The surface covered by this nanobody is mostly helical, with charged side chains lying beside small hydrophobic patches. It belongs to a ribbon-helix-helix domain-containing protein from Alphaproteobacteria.

Target sequence: MLKKRSLVVAGHSTSVTLEEEFWVELKRIAALRGQSINQMAAEIDSDRAGNLSSALRVFVLEHLRNEARKD

Starting nanobody: ELQLVESGGGLVQAGGSLTVSCAASGRPLSRLVSGWSRQAPGKERELVAGIDWWDNIMYADTVKGRFTISRDNAKNTLYLQMNSLKPEDTAMYYCAATFPREVDELRWYWGQGTQVTVSG

Backbone model:
């Protein structure tokens, strides 16, 4: 389900639209790293070439691929 | 409501081993992200180890290879096995956990901590 989410990136409030599945995965990854969602999003945003929503989805995908390789 | 109680801290000599435990009540740890953080006097609290509901595990570089996090779902208890302890591992060790909220920031629940002191 696609939902609008609020983030604070580099001190600025912004919105992203993400499917619930991606949002839950972002929360899980941030929690495991000991980061806030905003901290992690800021790191992803600083390295992106495209829009933030796309960068967040790609980050989740790449992270899941890496987790699967550890087994 | 989720409550976390640490135990098992104490005094241990350098090179020794110690296991700390975190008993959880109110919610099953198997559905949470949980882990251990530590705070030494005059220092900021740092994440030591974490485990999520898919059993992905994270360790801080400073403890990798020496510490092992585990979870016993039947006892609803989180463990941190600490081997090859060094004086710089001396800290208050805190259990922490969070679960997904529908809207916003993760909310962390913290225990009161258990002191680990490494001498020598």
């Amino acid at each position: 389900m696609l939902k609008k989410r609020s983030l604070v990136v580099a001190g600025h409030s912004t919105s992203v639209t993400l499917e619930e599945e991606f949002w839950v995965e972002l929360k899980r990854i941030a929690a495991l790293r000991g980061q806030s969602i905003n901290q992690m999003a800021a790191e992803i945003d600083s390295d992106r070439a495209g829009n933030l929503s796309s960068a967040l989805r790609v980050f989740v995908l790449e992270h899941l691929r890496n987790e699967a390789r550890k087994d | 409501e989720l409550q976390l109680v640490e135990s098992g801290g104490g005094l241990v000599q350098a090179g020794g081993s110690l296991t700390v435990s975190c008993a959880a009540s109110g919610r099953p740890l198997s559905r949470l992200v949980s882990g251990w953080s530590r705070q030494a006097p005059g220092k900021e609290r740092e994440l030591v180890a974490g485990i999520d509901w898919w059993d992905n595990i994270m360790y801080a570089d400073t403890v990798k290879g020496r510490f092992t996090i585990s979870r016993d779902n039947a006892k609803n208890t989180l463990y941190l096995q600490m081997n090859s302890l060094k004086p710089e591992d001396t800290a208050m060790y805190y259990c922490a956990a969070t679960f997904p909220r529908e809207v916003d920031e993760l909310r962390w629940y913290w225990g009161q901590g258990t002191q680990v002191t490494v001498s020598g």

Every structure and outcome here is a computer prediction, and none is an experimental measurement. Residues are numbered sequentially along each chain, without an antibody numbering scheme. Each step modifies the current lead, the best design so far, and is judged against it.

We begin with L106K in the binder's CDR3, where leucine rests against target K27 and A31. Predicted affinity is lower, so the starting design remains the current lead. No reliable binding geometry emerges. A likely reason is that lysine gives up a compact hydrophobic contact and brings a positive charge close to target K27.

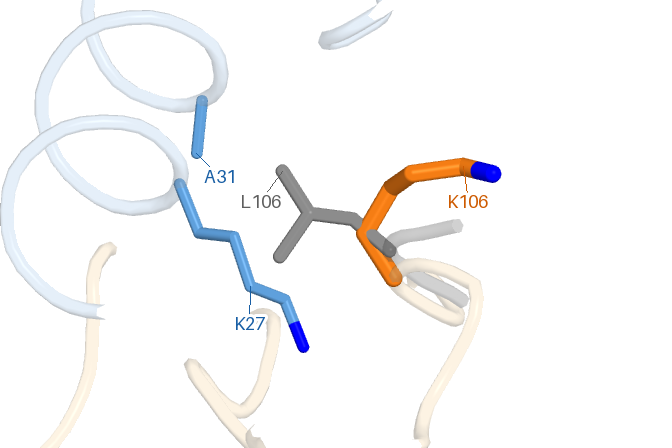
L106K is shown beside target K27 and A31, with the old side chain in gray, the new one in orange and target residues in blue. These views use one predicted model apiece and draw its polar contacts as dashes; some don't hold up in repeat predictions, and the text doesn't count them.

The next step, W54Y, changes a CDR2 tryptophan that touches target E25, R28 and L64. The variant is predicted to bind much more tightly and becomes the current lead. Tyrosine leaves L64 but still lies against E25 and R28, and it forms a hydrogen bond to E25. The smaller ring with its polar tip probably fits this charged surface better.

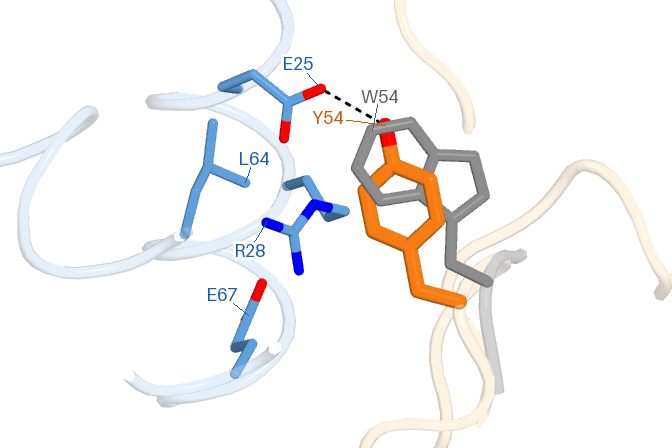
W54Y is shown with target E25, R28, L64 and E67.

Y54N then replaces that tyrosine, with its contacts to target E25 and R28. This substitution is predicted to weaken binding, and tyrosine stays. Asparagine only grazes R28, although binder P100 now meets that arginine. Polarity alone seems insufficient here, since a short amide lacks the reach and flat surface of a ring.

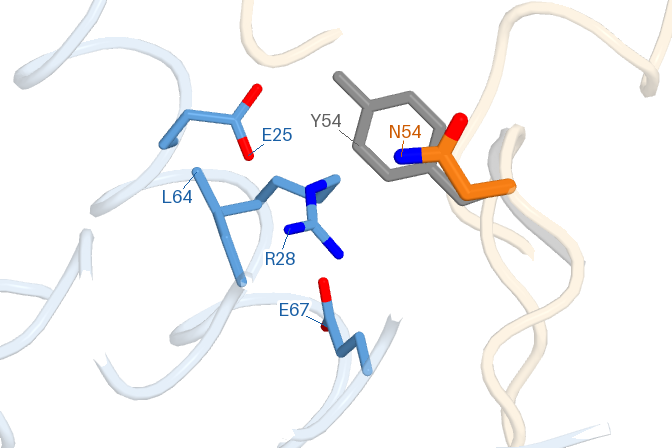
Y54N is shown with target E25, R28, L64 and E67.

D52E and D104Y are tested together. In CDR2, D52 forms a salt bridge with target R28 and touches L32, while D104 in CDR3 just brushes target K27. The pair is expected to give a much weaker binder and is dropped. The complex cannot be modelled with confidence. The longer glutamate may misplace the salt bridge, or the tyrosine may crowd its loop, but the effects cannot be separated.

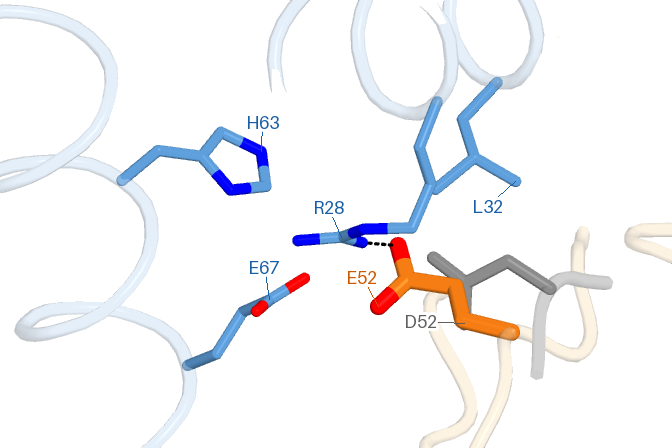
D52E is shown among target R28, L32, H63 and E67.

V103G removes a CDR3 side chain that has no consistent contact with the target. Predicted affinity is higher, and the substitution is carried forward. The backbone of G103 now hydrogen-bonds to target K27. Binder D104 gains a salt bridge to target K3 and a backbone hydrogen bond to W23, and binder P100 settles against target R28, although D52 loses touch with target L32. Glycine allows backbone angles that valine disfavors, which may let the whole loop lie closer to the target.

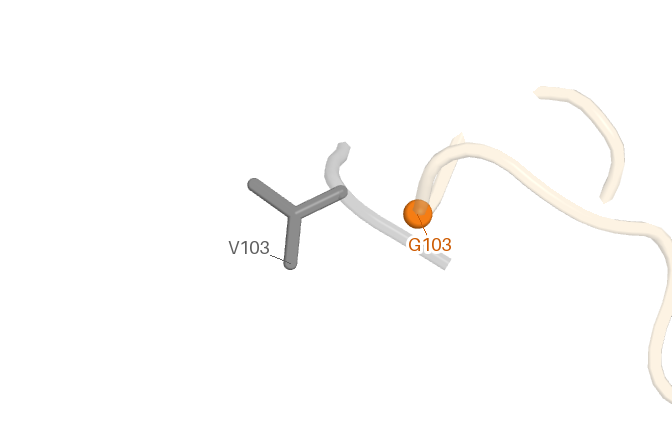
V103G is shown with no target residue near enough to draw.

Back in CDR2, W53Y is combined with M58N. The tryptophan lies against target V24 and R28, and the methionine against target L32. Together they are predicted to improve binding, so both enter the current lead. Y53 keeps the R28 contact, while N58 still touches L32 and adds a hydrogen bond to its backbone. That bond may help, but neither substitution is tested alone. Binder D52 regains target L32, and Y54 loses its hydrogen bond to target E25, which suggests that this bond is dispensable.

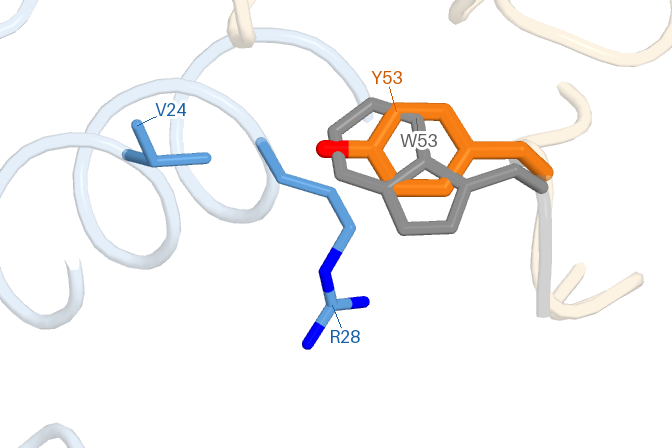
W53Y is shown next to target V24 and R28.

Another paired step makes V33T and Y54W. The CDR1 valine contacts target R28 and A31, and the tyrosine now contacts R28. The variant is predicted to bind far more weakly and is set aside. Its position on the target is uncertain. Tryptophan has already fared worse than tyrosine at 54, so the cost, if any, of putting a threonine hydroxyl into the valine's nonpolar contact is unknown.

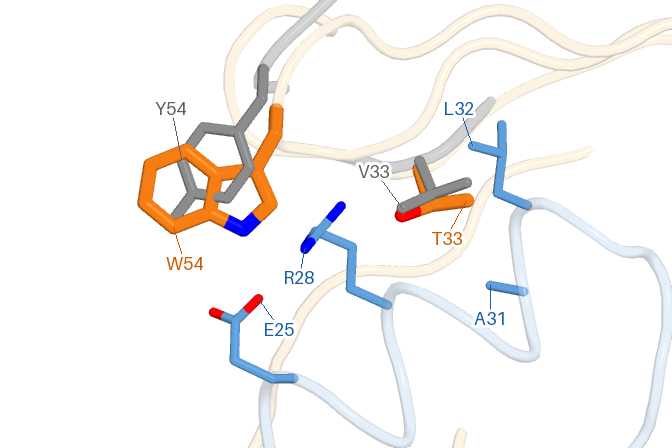
V33T and Y54W are overlaid on the earlier design's pose, with target E25, R28, A31 and L32.

I51W and Y53E both alter CDR2, where isoleucine makes glancing contact with target L32 and tyrosine leans on target R28. Predicted affinity is much lower, and neither is kept. There is no dependable model of this complex. Tryptophan may be too bulky at 51, or the loss of the ring at 53 may outweigh any attraction between glutamate and arginine.

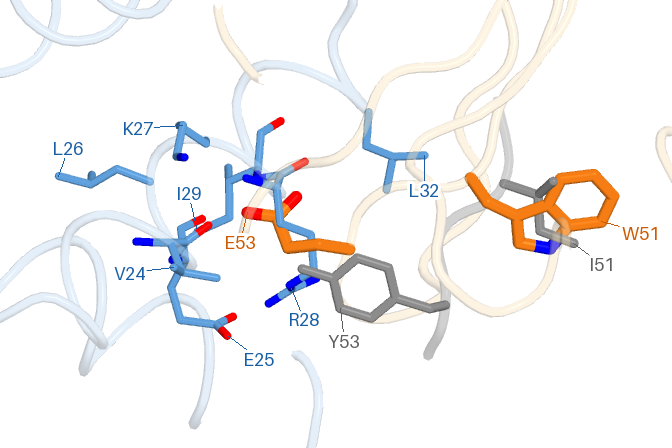
I51W and Y53E are overlaid on the earlier design's pose, with target residues including V24, R28 and L32.

L106F puts an aromatic ring in place of the leucine that contacts target K27 and A31. The substitution is predicted to impair binding, so leucine stays. Phenylalanine retains both partners and also reaches target A30 and I37. These contacts do not explain the loss, and they show that touching more residues need not mean a better fit.

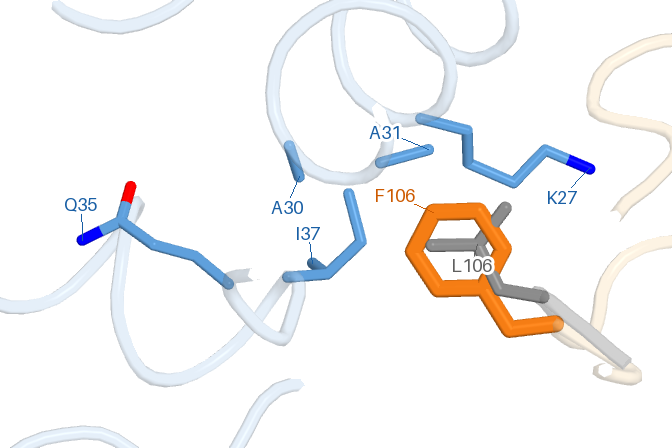
L106F is shown with target K27, A30, A31, Q35 and I37.

P100G replaces a CDR3 proline that sits against target K27 and R28 and hydrogen-bonds to K27 through its backbone. The result is expected to be a far weaker binder, and proline is retained. No clear bound arrangement is found. Glycine removes both the ring's contact surface and its restraint on the backbone, either of which may help hold the loop in place.

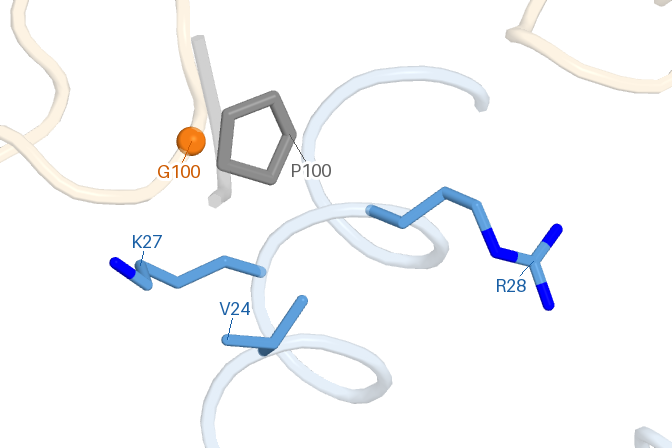
P100G is overlaid on the earlier design's pose, with target V24, K27 and R28.

L106D offers a negative charge where leucine meets target K27 and A31. This variant is predicted to bind more weakly, leaving the current lead as it is. Aspartate hydrogen-bonds to the backbone of target I37, but loses the leucine's contacts and forms no salt bridge with K27. Taken with lysine and phenylalanine, it suggests that the site prefers a medium-sized aliphatic side chain.

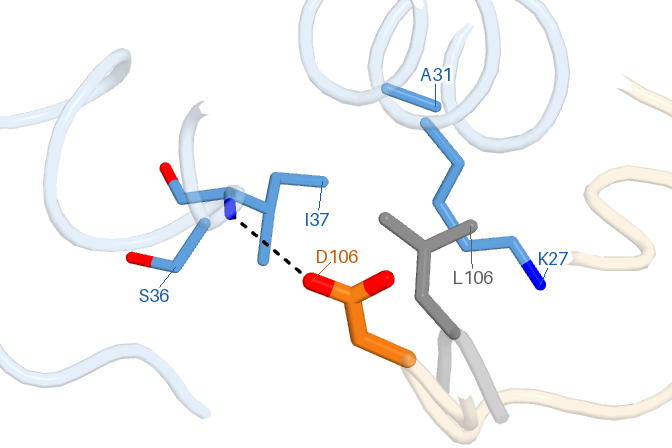
L106D is shown with target K27, A31, S36 and I37.

D52L changes the CDR2 aspartate that forms a salt bridge with target R28, touches L32 and lies near the like charge of E67. Predicted affinity is far lower, and aspartate is kept. The variant cannot be placed reliably on the target. Losing the salt bridge probably costs more than is gained by relieving repulsion from E67. Since glutamate also appears in an unfavorable pair, length may matter here as well as charge.

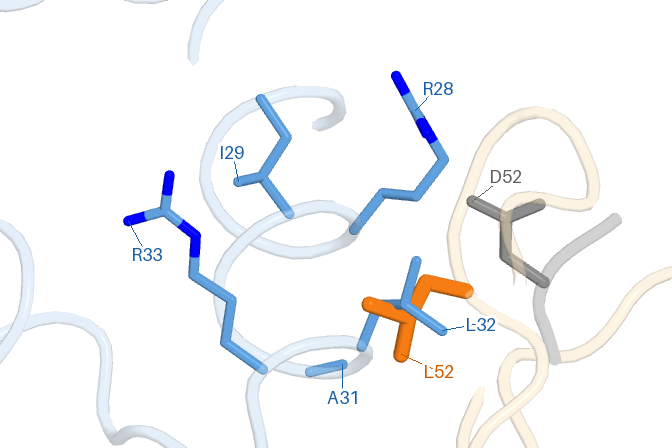
D52L is overlaid on the earlier design's pose, with target R28, I29, A31, L32 and R33.

In CDR1, R31T changes an arginine with no lasting target contact. Predicted affinity is essentially unchanged, and the substitution is not adopted. Threonine does not engage the target either, which probably explains the indifference.

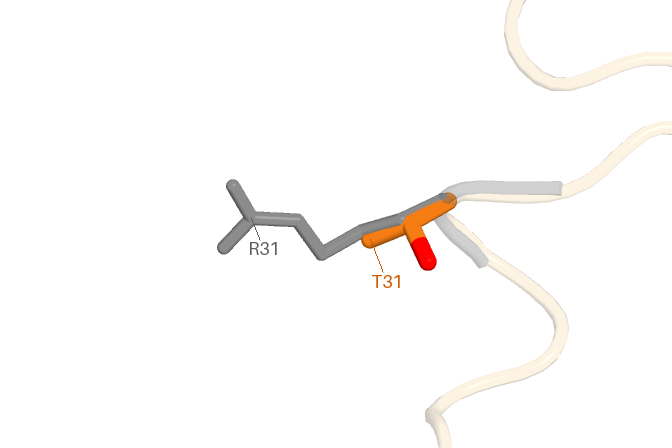
Binder substitution R31T is shown with no target residue close enough to draw.

D104W and W108F are made together in CDR3. The aspartate now forms salt bridges with target K3 and R5 and a backbone hydrogen bond to W23, close to the like charge of target E20. The tryptophan rests on target A31. The pair is predicted to weaken binding greatly, so the current lead stands. The prediction settles on no trustworthy pose. Trading the salt bridges for a bulky neutral ring is a plausible cause, though the smaller ring at 108 may also contribute.

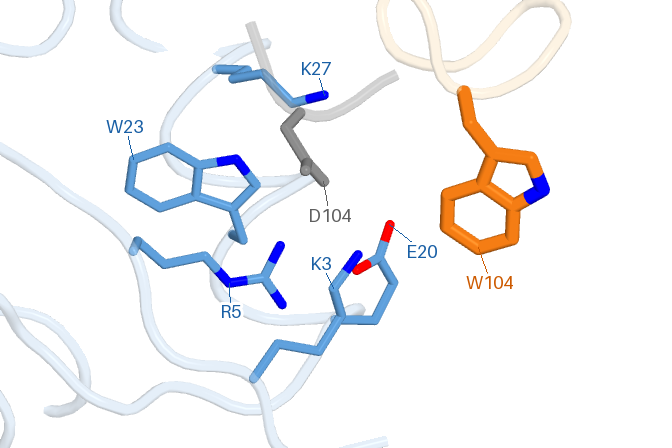
D104W is shown with target K3, R5, E20, W23 and K27.

T98V exchanges a hydroxyl for a methyl group in a CDR3 residue that only skims target A31. The variant is expected to be a weaker binder, and threonine stays. Valine makes the same marginal contact, but binder L106 shifts from target A31 to I37, and binder R101 meets target V24. The effect is probably indirect, with threonine helping to set the shape of the loop.

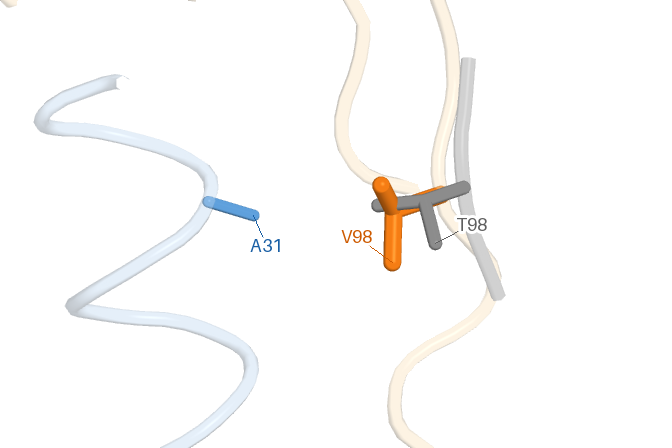
T98V is shown beside target A31.

R31E reverses the charge of the CDR1 arginine, which has no regular partner on the target. The variant is predicted to bind about as tightly as the current lead and does not replace it. Glutamate likewise finds no stable contact, so charge at this binder position appears to matter little.

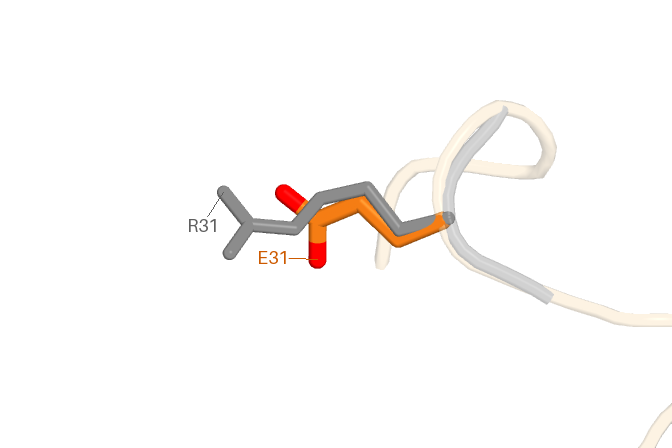
Binder substitution R31E is shown with no target residue near enough to include.

The best design overall carries W53Y, W54Y, M58N and V103G. It is predicted to bind much more tightly than the starting nanobody, and its interface is modelled with confidence.

Final nanobody: ELQLVESGGGLVQAGGSLTVSCAASGRPLSRLVSGWSRQAPGKERELVAGIDYYDNINYADTVKGRFTISRDNAKNTLYLQMNSLKPEDTAMYYCAATFPREGDELRWYWGQGTQVTVSG

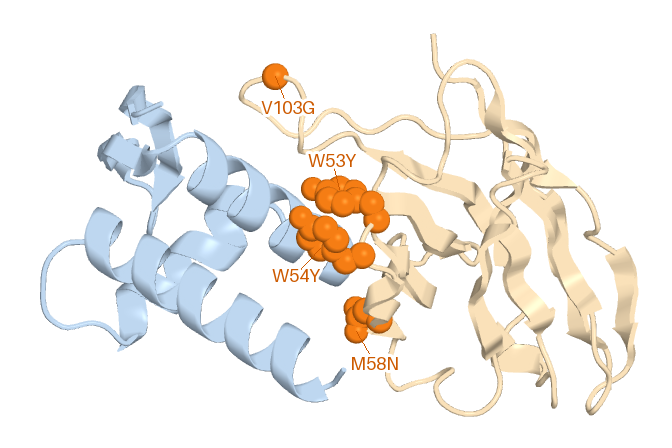
The whole final complex is shown with the target in pale blue, the binder in pale orange and the side chains that differ from the start as orange spheres.

The predictions favor a binder that gathers around the helical face bearing target K27, R28, A31 and L32. Target R28 is best met by an aspartate at binder position 52, with rings at 53 and 54 and V33 alongside. At 54, tyrosine is preferred to both the larger tryptophan and the shorter asparagine. Binder Y53 and N58 are favored as a pair, with the amide reaching the backbone of target L32. Binder L47 and N56 meet target R33 and E67, respectively, but are never varied.

In CDR3, the predictions favor threonine at 98, a rigid proline at 100 and glycine at 103, a combination that presents the loop's backbone to target K27 and the acidic D104 to target K3 and R5. Binder L106 and W108 cover target A31, and leucine does better at 106 than lysine, aspartate or phenylalanine. Binder position 31 tolerates a positive, neutral or negative side chain. The models argue against removing the charge at 52 or the proline at 100 and, less certainly because the evidence comes from paired substitutions, against bulky rings at 51 or 104 and an acid at 53.